What a ferredoxin-type protein asks of a nanobody, one mutation at a time

The target is a 2Fe-2S ferredoxin-type domain-containing protein from Acidobacteriota, possibly one domain of it: MAAPTTLFRPFTRLVKITILGKEFEVPENNPLLRCFQYLAPEAISYGRFCWNGECQSCRISFDLGDESASRAAISCKLMVQDGMRINGLTSEIRYGLRTLDLPKADE

The starting binder is a nanobody, numbered here, like the target, sequentially along the chain shown: QVQLVESGGGLVRTGGSLRLSCAASGSSVFIILTKWYRQAPGLQREWIATISYTGRTSYASSVEGRFTGSRENEETVYLYLNNLEPEDTAVYYCEVNLVGYFRPYWGQGTQVTVSS

Computed backbone of the complex, before any changes:
Amino acid sequence: MAAPTTLFRPFTRLVKITILGKEFEVPENNPLLRCFQYLAPEAISYGRFCWNGECQSCRISFDLGDESASRAAISCKLMVQDGMRINGLTSEIRYGLRTLDLPKADE
Amino acid sequence: QVQLVESGGGLVRTGGSLRLSCAASGSSVFIILTKWYRQAPGLQREWIATISYTGRTSYASSVEGRFTGSRENEETVYLYLNNLEPEDTAVYYCEVNLVGYFRPYWGQGTQVTVSS
């Protein structure tokens, strides 16, 4: 199963997000899973994601700042916001982002 | 399975100090982010501190200058409570995000009681 390779939604600027404590710049006006694809095109494109909200592979949790409570979301349906901090990822997303030098728990 | 345990609460006099800990146990745990909350009887839960795995901290104005968070290691975060006042009486909770898990975990809380 391969991810759609459709064009990104139109964007004119990048916004800042944090993934597991590291900062990245990603396209505005796009779902978060698409932003992960921007950062790791091949691994995310060929990952086992449905891109239509039907599976659970792209689940994440995020907050919007230190006082904000963490919220779960499906990244293929969550539009990115500047300052969004992704603090929890499924193993499928973590594997797809493995080239980004994110923190690892030894197993 | 992952288990999250807060500890270090107790009864202290006004002006006293306590050290709370938030410890995750389980296979391959690594705390990314810890948020501390407290809840006094009849009140809404209040955010009080955030500690990241990089050591960055932030505090609610009600506790800034008196409470200090620190990351001990990948599995344990401390919150030092100094110059305690009766108004600090509450159950203290930690919420943690762990590498490898999409959702945060909460402890069951530790009671802090400050007598005059």

All the structures below are computed models, and every gain or loss in binding is likewise a prediction, not a measurement.

What happens when two residues of the binder change together, isoleucine 32 to histidine in the first CDR loop and tyrosine 53 to phenylalanine in the second?

Prediction: the pair is strongly disfavored by the calculation, so the starting design remains the running best. There, Ile32 rests against the target's Leu20 and Pro103, while Tyr53 touches Pro103 and hydrogen-bonds to the backbone of Leu20. With both mutations the model no longer settles on a reliable placement, so there are no new contacts to read. One inference is that polar histidine suits the greasy spot under residue 32 poorly, but the two changes can't be separated.

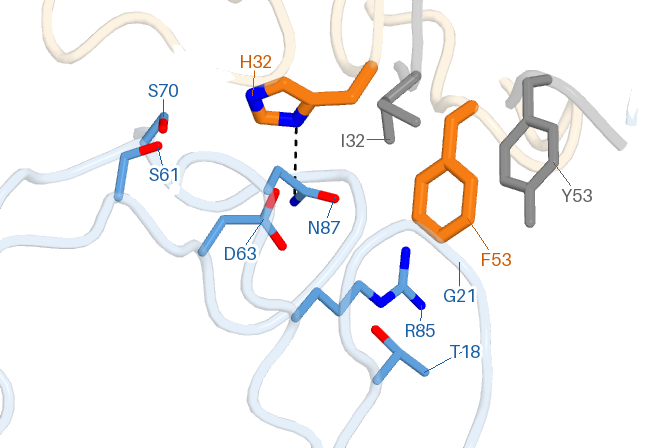
Isoleucine 32 to histidine and tyrosine 53 to phenylalanine, with the old side chains in gray, the new ones in orange and target residues including Ser61, Asp63 and Asn87 in blue. Dashes in these pictures mark polar contacts in a single prediction; the text follows the consensus of the predictions, so the two can differ.

Would tyrosine 53 to isoleucine, on its own, serve the second CDR loop better?

Prediction: this is a poorer predicted binder than the running best, and it is not kept. Ile53 still touches the target's Pro103, but the hydrogen bond to the backbone of Leu20 is gone. Phe30 and Ile32 of the binder also lose their contact with Pro103. A likely part of the cost is that isoleucine, with no polar group on its side chain, cannot replace tyrosine's hydrogen bond.

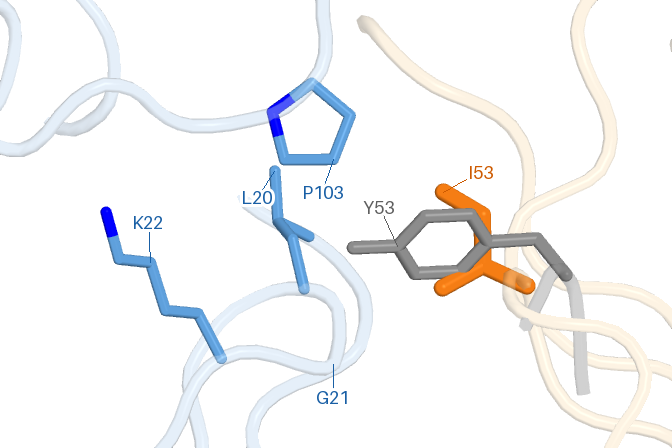
Tyrosine 53 to isoleucine, beside the target's Leu20, Gly21, Lys22 and Pro103.

What if residue 53 becomes charged, tyrosine to arginine, while tyrosine 101 in the third CDR loop becomes phenylalanine?

Prediction: the modelled interaction gets much weaker, and the running best is unchanged. Before the mutations, Tyr53 makes the contacts already described, and Tyr101 pairs backbone to backbone with the target's Leu89. Afterwards the binder has no dependable position on the target. Arginine's positive charge may be unwelcome beside Pro103, though this double mutation cannot show which change does the harm.

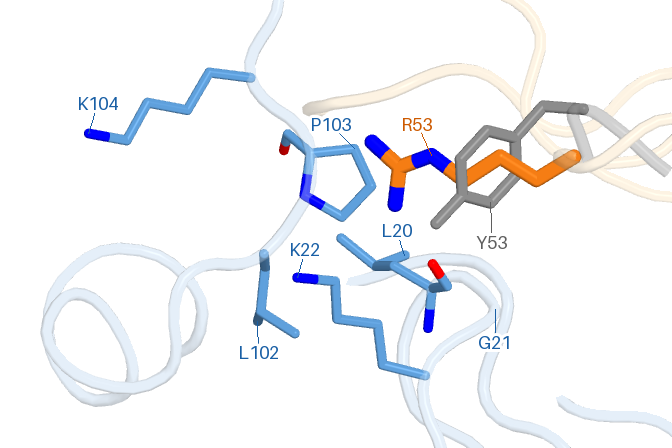
Tyrosine 53 to arginine, laid onto the earlier design's pose near the target's Leu20, Pro103 and Lys104.

Can serine 28 to lysine in the first CDR loop, combined with phenylalanine 102 to isoleucine in the third, improve the fit?

Prediction: the pair is inferior by the score and is dropped. Lys28 gains a salt bridge with the target's Glu107, but Ser28's hydrogen bond to the backbone of Asp106 disappears. Ile102 still touches Arg59, Leu89 and Thr90 and adds Ile60, yet one of its backbone links to Ser61 is lost. So are Glu95's hydrogen bond to Ser70 and Tyr101's backbone pairing with Leu89. The inference is that one new charge pair doesn't repay these losses, whichever mutation causes them.

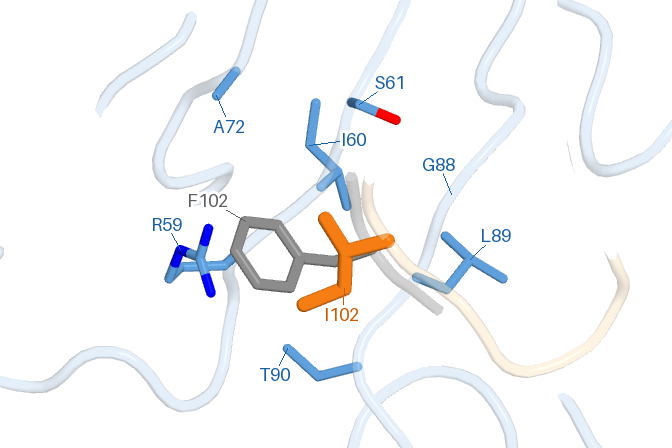
Phenylalanine 102 to isoleucine, among target residues including Arg59, Ile60, Ser61 and Leu89.

Is there room in the third CDR loop for glycine 100 to tyrosine, alongside arginine 103 to asparagine?

Prediction: the calculation strongly disfavors this combination, and the running best stands. Neither original residue does much at the interface: Gly100 lies at the edge of the target's Leu89 and Arg94, and Arg103 only grazes Ser61. With the mutations, the modelled complex loses its definite arrangement. Tyrosine is far bulkier than glycine, so crowding is a reasonable guess, but the arginine 103 change could also contribute.

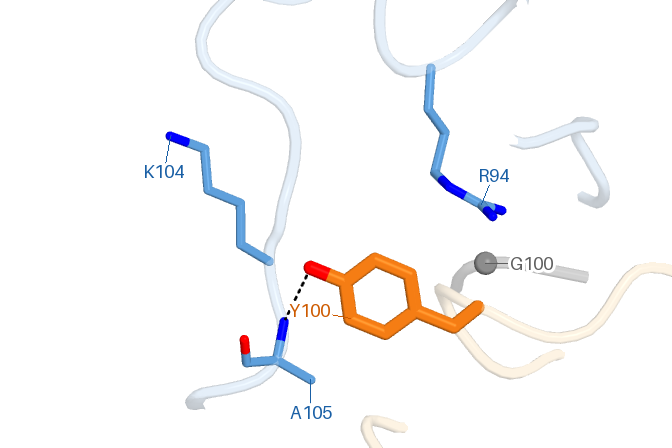
Glycine 100 to tyrosine, near the target's Arg94, Lys104 and Ala105.

How do two new tyrosines fare, phenylalanine 30 to tyrosine in the first CDR loop and serine 58 to tyrosine in the second?

Prediction: together they make a much poorer predicted binder, so neither is carried forward. Phe30 lies against the target's Pro103 and Ala105, and Ser58 hydrogen-bonds to Asp66. The double mutant has no trustworthy pose. Replacing small Ser58 with a large ring may disturb the close approach to Asp66, but the added hydroxyl at residue 30 is an equally untested suspect.

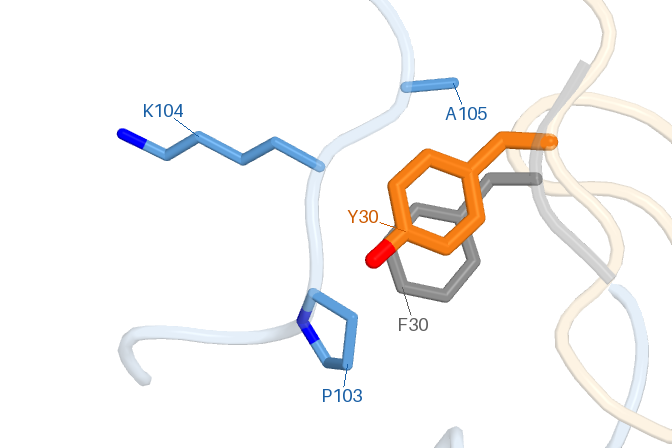
Phenylalanine 30 to tyrosine, facing the target's Pro103, Lys104 and Ala105.

Does tyrosine 53 to isoleucine fare differently when tyrosine 101 to arginine comes with it?

Prediction: yes, the pair is favored by the calculation and becomes the running best. Ile53 now touches both Gly21 and Pro103 of the target, still without tyrosine's hydrogen bond. Arg101 gives up the backbone pairing with Leu89 and only brushes Asn87 and Gly88. Elsewhere, Lys35 gains a hydrogen bond to the backbone of Asp66, and Thr50 now bonds to that residue's side chain instead of its backbone. Since isoleucine 53 alone lost ground, arginine 101 seems to matter in this pairing, but its own sparse contacts don't explain why.

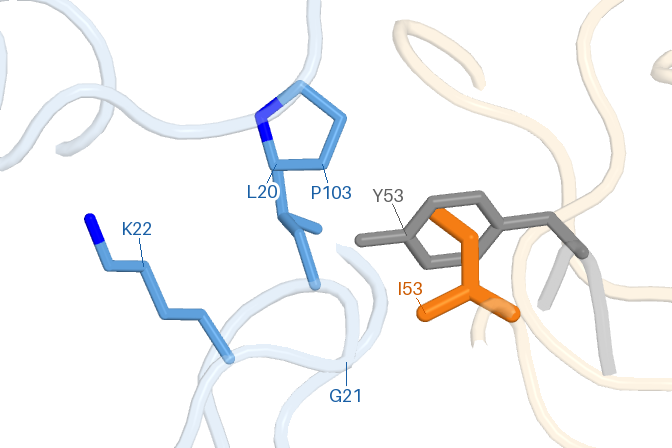
Tyrosine 53 to isoleucine, beside the target's Leu20, Gly21, Lys22 and Pro103, in the pair with arginine 101.

Can the first CDR loop take two slimmer side chains, phenylalanine 30 to isoleucine and isoleucine 32 to valine?

Prediction: the modelled interaction gets weaker, and the pair is set aside. Phe30 reaches the target's Pro103, Lys104 and Ala105, whereas Ile30 keeps only Ala105. Val32 holds on to Leu20 but loses Asn87. Lys35 and Thr50 also lose hydrogen bonds to Asp66, although Leu33 gains contact with Asn87. The likely reason is reduced nonpolar coverage, with the blame still shared between the two mutations.

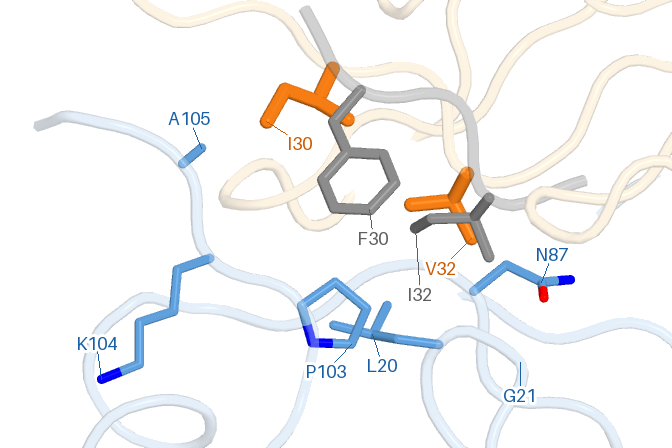
Phenylalanine 30 to isoleucine and isoleucine 32 to valine, near target residues including Leu20, Asn87, Pro103 and Ala105.

What does trimming asparagine 97 to serine do in the third CDR loop?

Prediction: serine is superior by the score, and this mutation joins the running best. Asn97 touches the target's Asn87, and Ser97 touches the same residue. Serine is smaller and still polar, which may let it sit more easily against that polar neighbor. The listed contact is the same before and after, so it doesn't account for the gain.

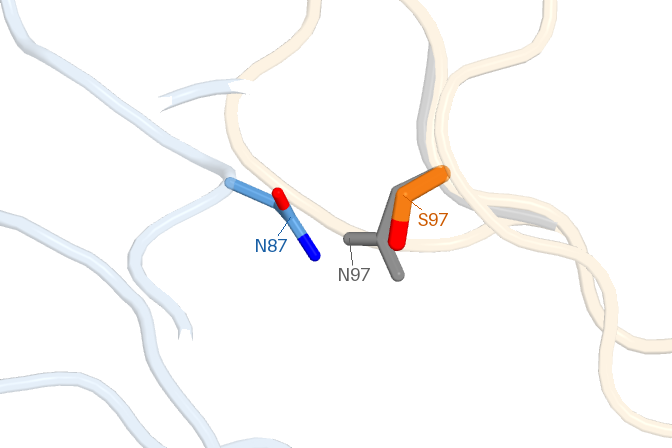
Asparagine 97 to serine, facing the target's Asn87.

Could threonine 50 to arginine make more of the acidic residue beside it?

Prediction: the change is strongly disfavored by the calculation, and threonine stays. Thr50, in the second CDR loop, touches the target's Asp66 and hydrogen-bonds to its side chain. With arginine, the model finds no stable way to seat the binder. Opposite charges attract, but arginine is much larger than threonine, and the probable problem is a lack of space for it.

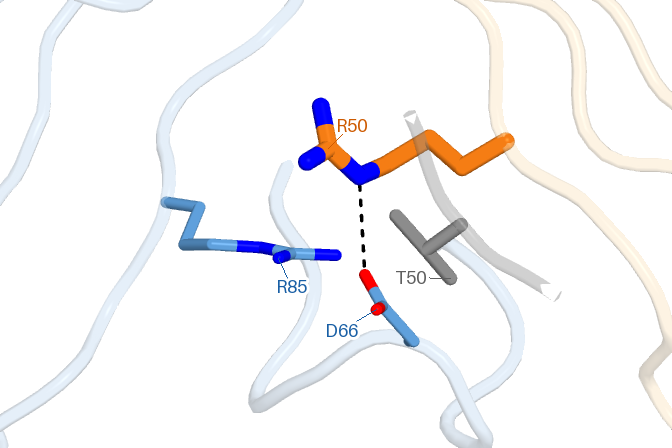
Threonine 50 to arginine, near the target's Asp66 and Arg85.

Does glycine 100 to tyrosine do any better when proline 104 becomes glycine?

Prediction: no, this is a far poorer predicted binder, and the running best holds. Gly100 has only a glancing contact with the target's Arg94, while Pro104 lies against Ser70. After the double mutation the pose is too uncertain to interpret. Tyrosine 100 has now failed with two different partners, which makes its bulk a plausible culprit, though it has never been tried alone. Losing proline 104 may hurt too.

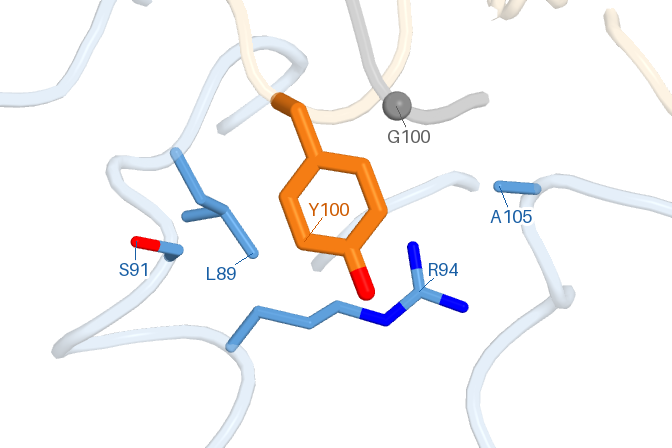
Glycine 100 to tyrosine, near the target's Leu89, Ser91, Arg94 and Ala105.

What does isoleucine 32 to valine do when tested by itself?

Prediction: valine is inferior by the score, so isoleucine remains. Both side chains touch the target's Leu20 and Asn87, and the contact list doesn't change. Valine is one carbon smaller, so it may simply fill the spot less well, an inference the contacts neither confirm nor rule out.

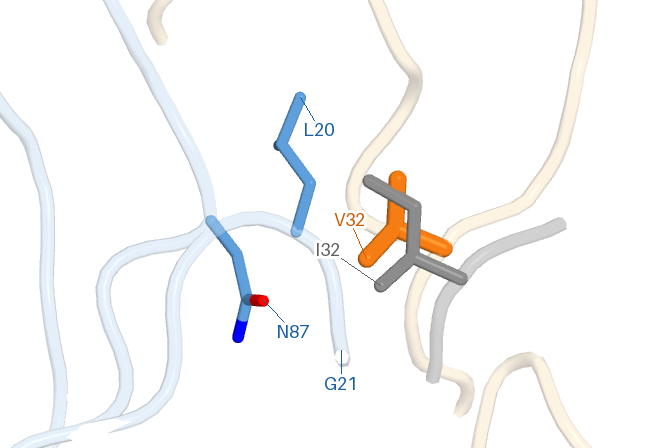
Isoleucine 32 to valine, beside the target's Leu20, Gly21 and Asn87.

Would a negative charge work at the edge of the first CDR loop, with phenylalanine 30 to aspartate?

Prediction: the modelled interaction gets much weaker, and phenylalanine is retained. Phe30 covers the target's Pro103, Lys104 and Ala105, but Asp30 keeps no lasting contact with any of them. Ser28 picks up a contact with Asp106, which is little compensation. The simplest inference is that a short, charged side chain cannot replace a large nonpolar one here, even with a lysine nearby.

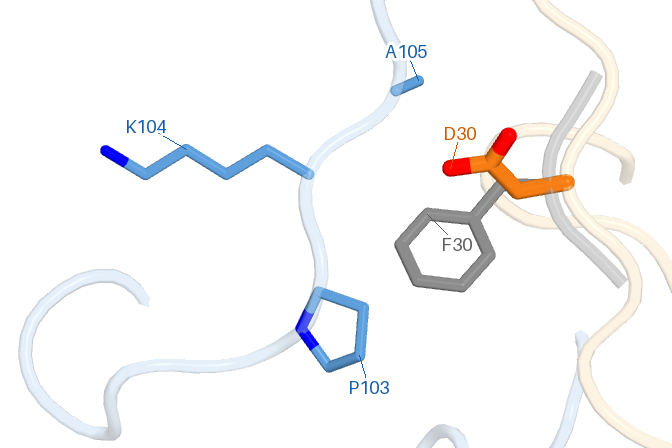
Phenylalanine 30 to aspartate, facing the target's Pro103, Lys104 and Ala105.

How does the third CDR loop respond to serine 97 to aspartate together with valine 99 to methionine?

Prediction: this pair is strongly disfavored by the calculation and goes no further. In the running best, Ser97 touches the target's Asn87, and Val99 nestles against Pro103, Lys104 and Ala105. The mutated version has no well-defined binding arrangement. Aspartate brings a charge and methionine a longer chain, and either might be the trouble.

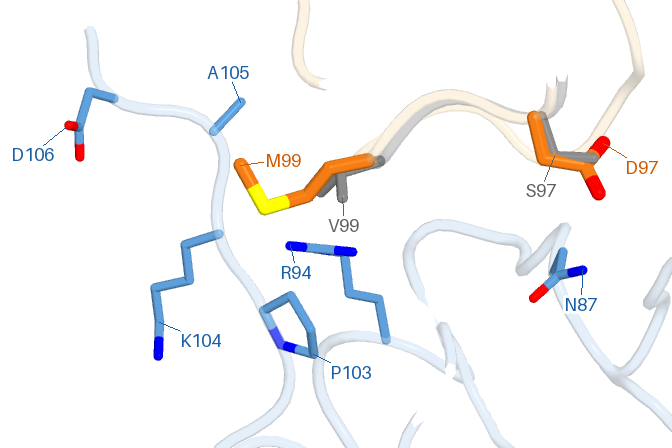
Valine 99 to methionine and serine 97 to aspartate, laid onto the earlier design's pose near target residues including Asn87, Arg94 and Pro103.

Is leucine 98, between those two residues, free to become arginine?

Prediction: no, arginine makes a far poorer predicted binder, and leucine stays. Leu98 has only a marginal contact with the target's Asn87, and the arginine version gives no reliable pose. So little contact is at stake that the interface doesn't explain the size of the drop. Leucine may matter more to the shape of the loop than to the target.

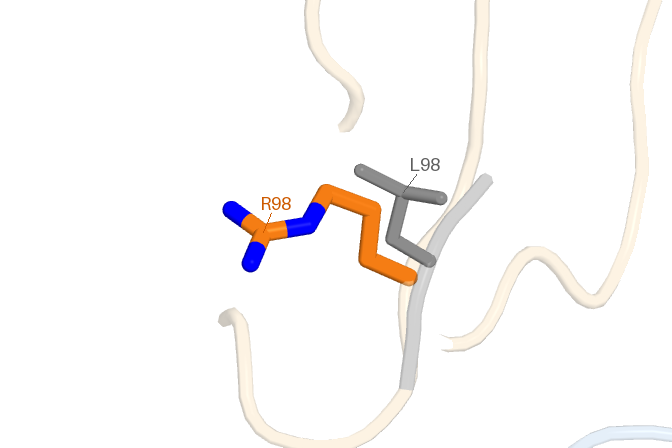
Leucine 98 to arginine, with no target residue close enough to be drawn.

Can phenylalanine 30 give way to leucine, a smaller side chain that is still nonpolar?

Prediction: leucine is favored by the calculation and becomes part of the running best. Leu30 keeps contact with the target's Pro103 and Ala105 and lets go of Lys104. A compact nonpolar side chain seems to be enough here, and the contact with lysine appears dispensable.

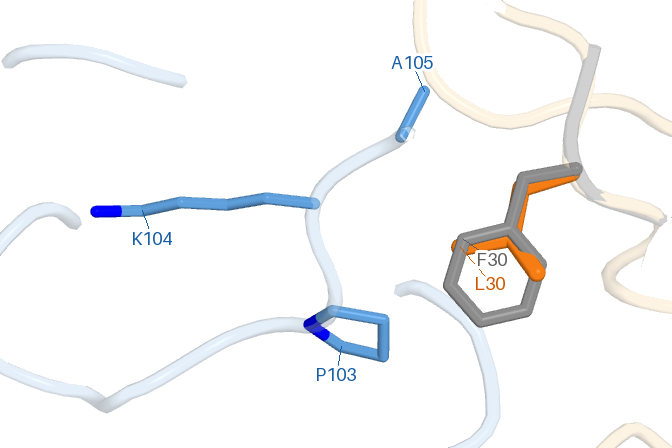
Phenylalanine 30 to leucine, facing the target's Pro103, Lys104 and Ala105.

That last version is the best design overall, and by the score it is far superior to the starting one. It carries leucine 30, isoleucine 53, serine 97 and arginine 101: QVQLVESGGGLVRTGGSLRLSCAASGSSVLIILTKWYRQAPGLQREWIATISITGRTSYASSVEGRFTGSRENEETVYLYLNNLEPEDTAVYYCEVSLVGRFRPYWGQGTQVTVSS

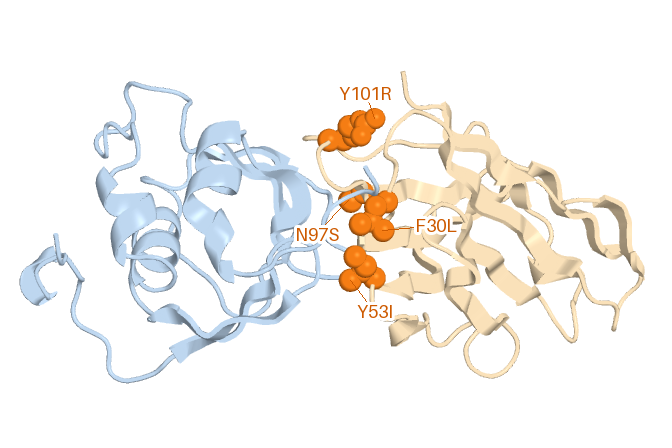
The whole final complex, with the target in pale blue, the binder in pale orange and the side chains that differ from the start as orange spheres.

What does this target want from a binder? The predictions favor nonpolar side chains against Leu20, Pro103 and Ala105. Residue 32 is best as isoleucine, since valine alone scores lower. Residue 30 does well as leucine and very badly as aspartate; isoleucine and tyrosine there failed only in company, so they remain open questions. Isoleucine at 53 pays off only alongside arginine 101, and arginine 101 has not been tried alone.

The target's acidic patch wants the opposite. In the final model, Lys35 forms a salt bridge with Asp63, Arg56 forms one with Glu23, and Thr50 and Ser58 hydrogen-bond to Asp66. Small polar side chains suit the last two positions in the model: arginine at 50 is strongly disfavored, and tyrosine at 58 failed as part of a pair.

In the third CDR loop, a small polar serine at 97 is favored opposite Asn87. Phe102 spans several target residues and bonds through its backbone to Ser61, so it looks worth keeping, though its only replacement came with another change. The predictions also advise against arginine at 98, and they urge caution with tyrosine at 100, which failed in both of its pairings. Even a residue with little contact of its own can matter a great deal to the predicted fit.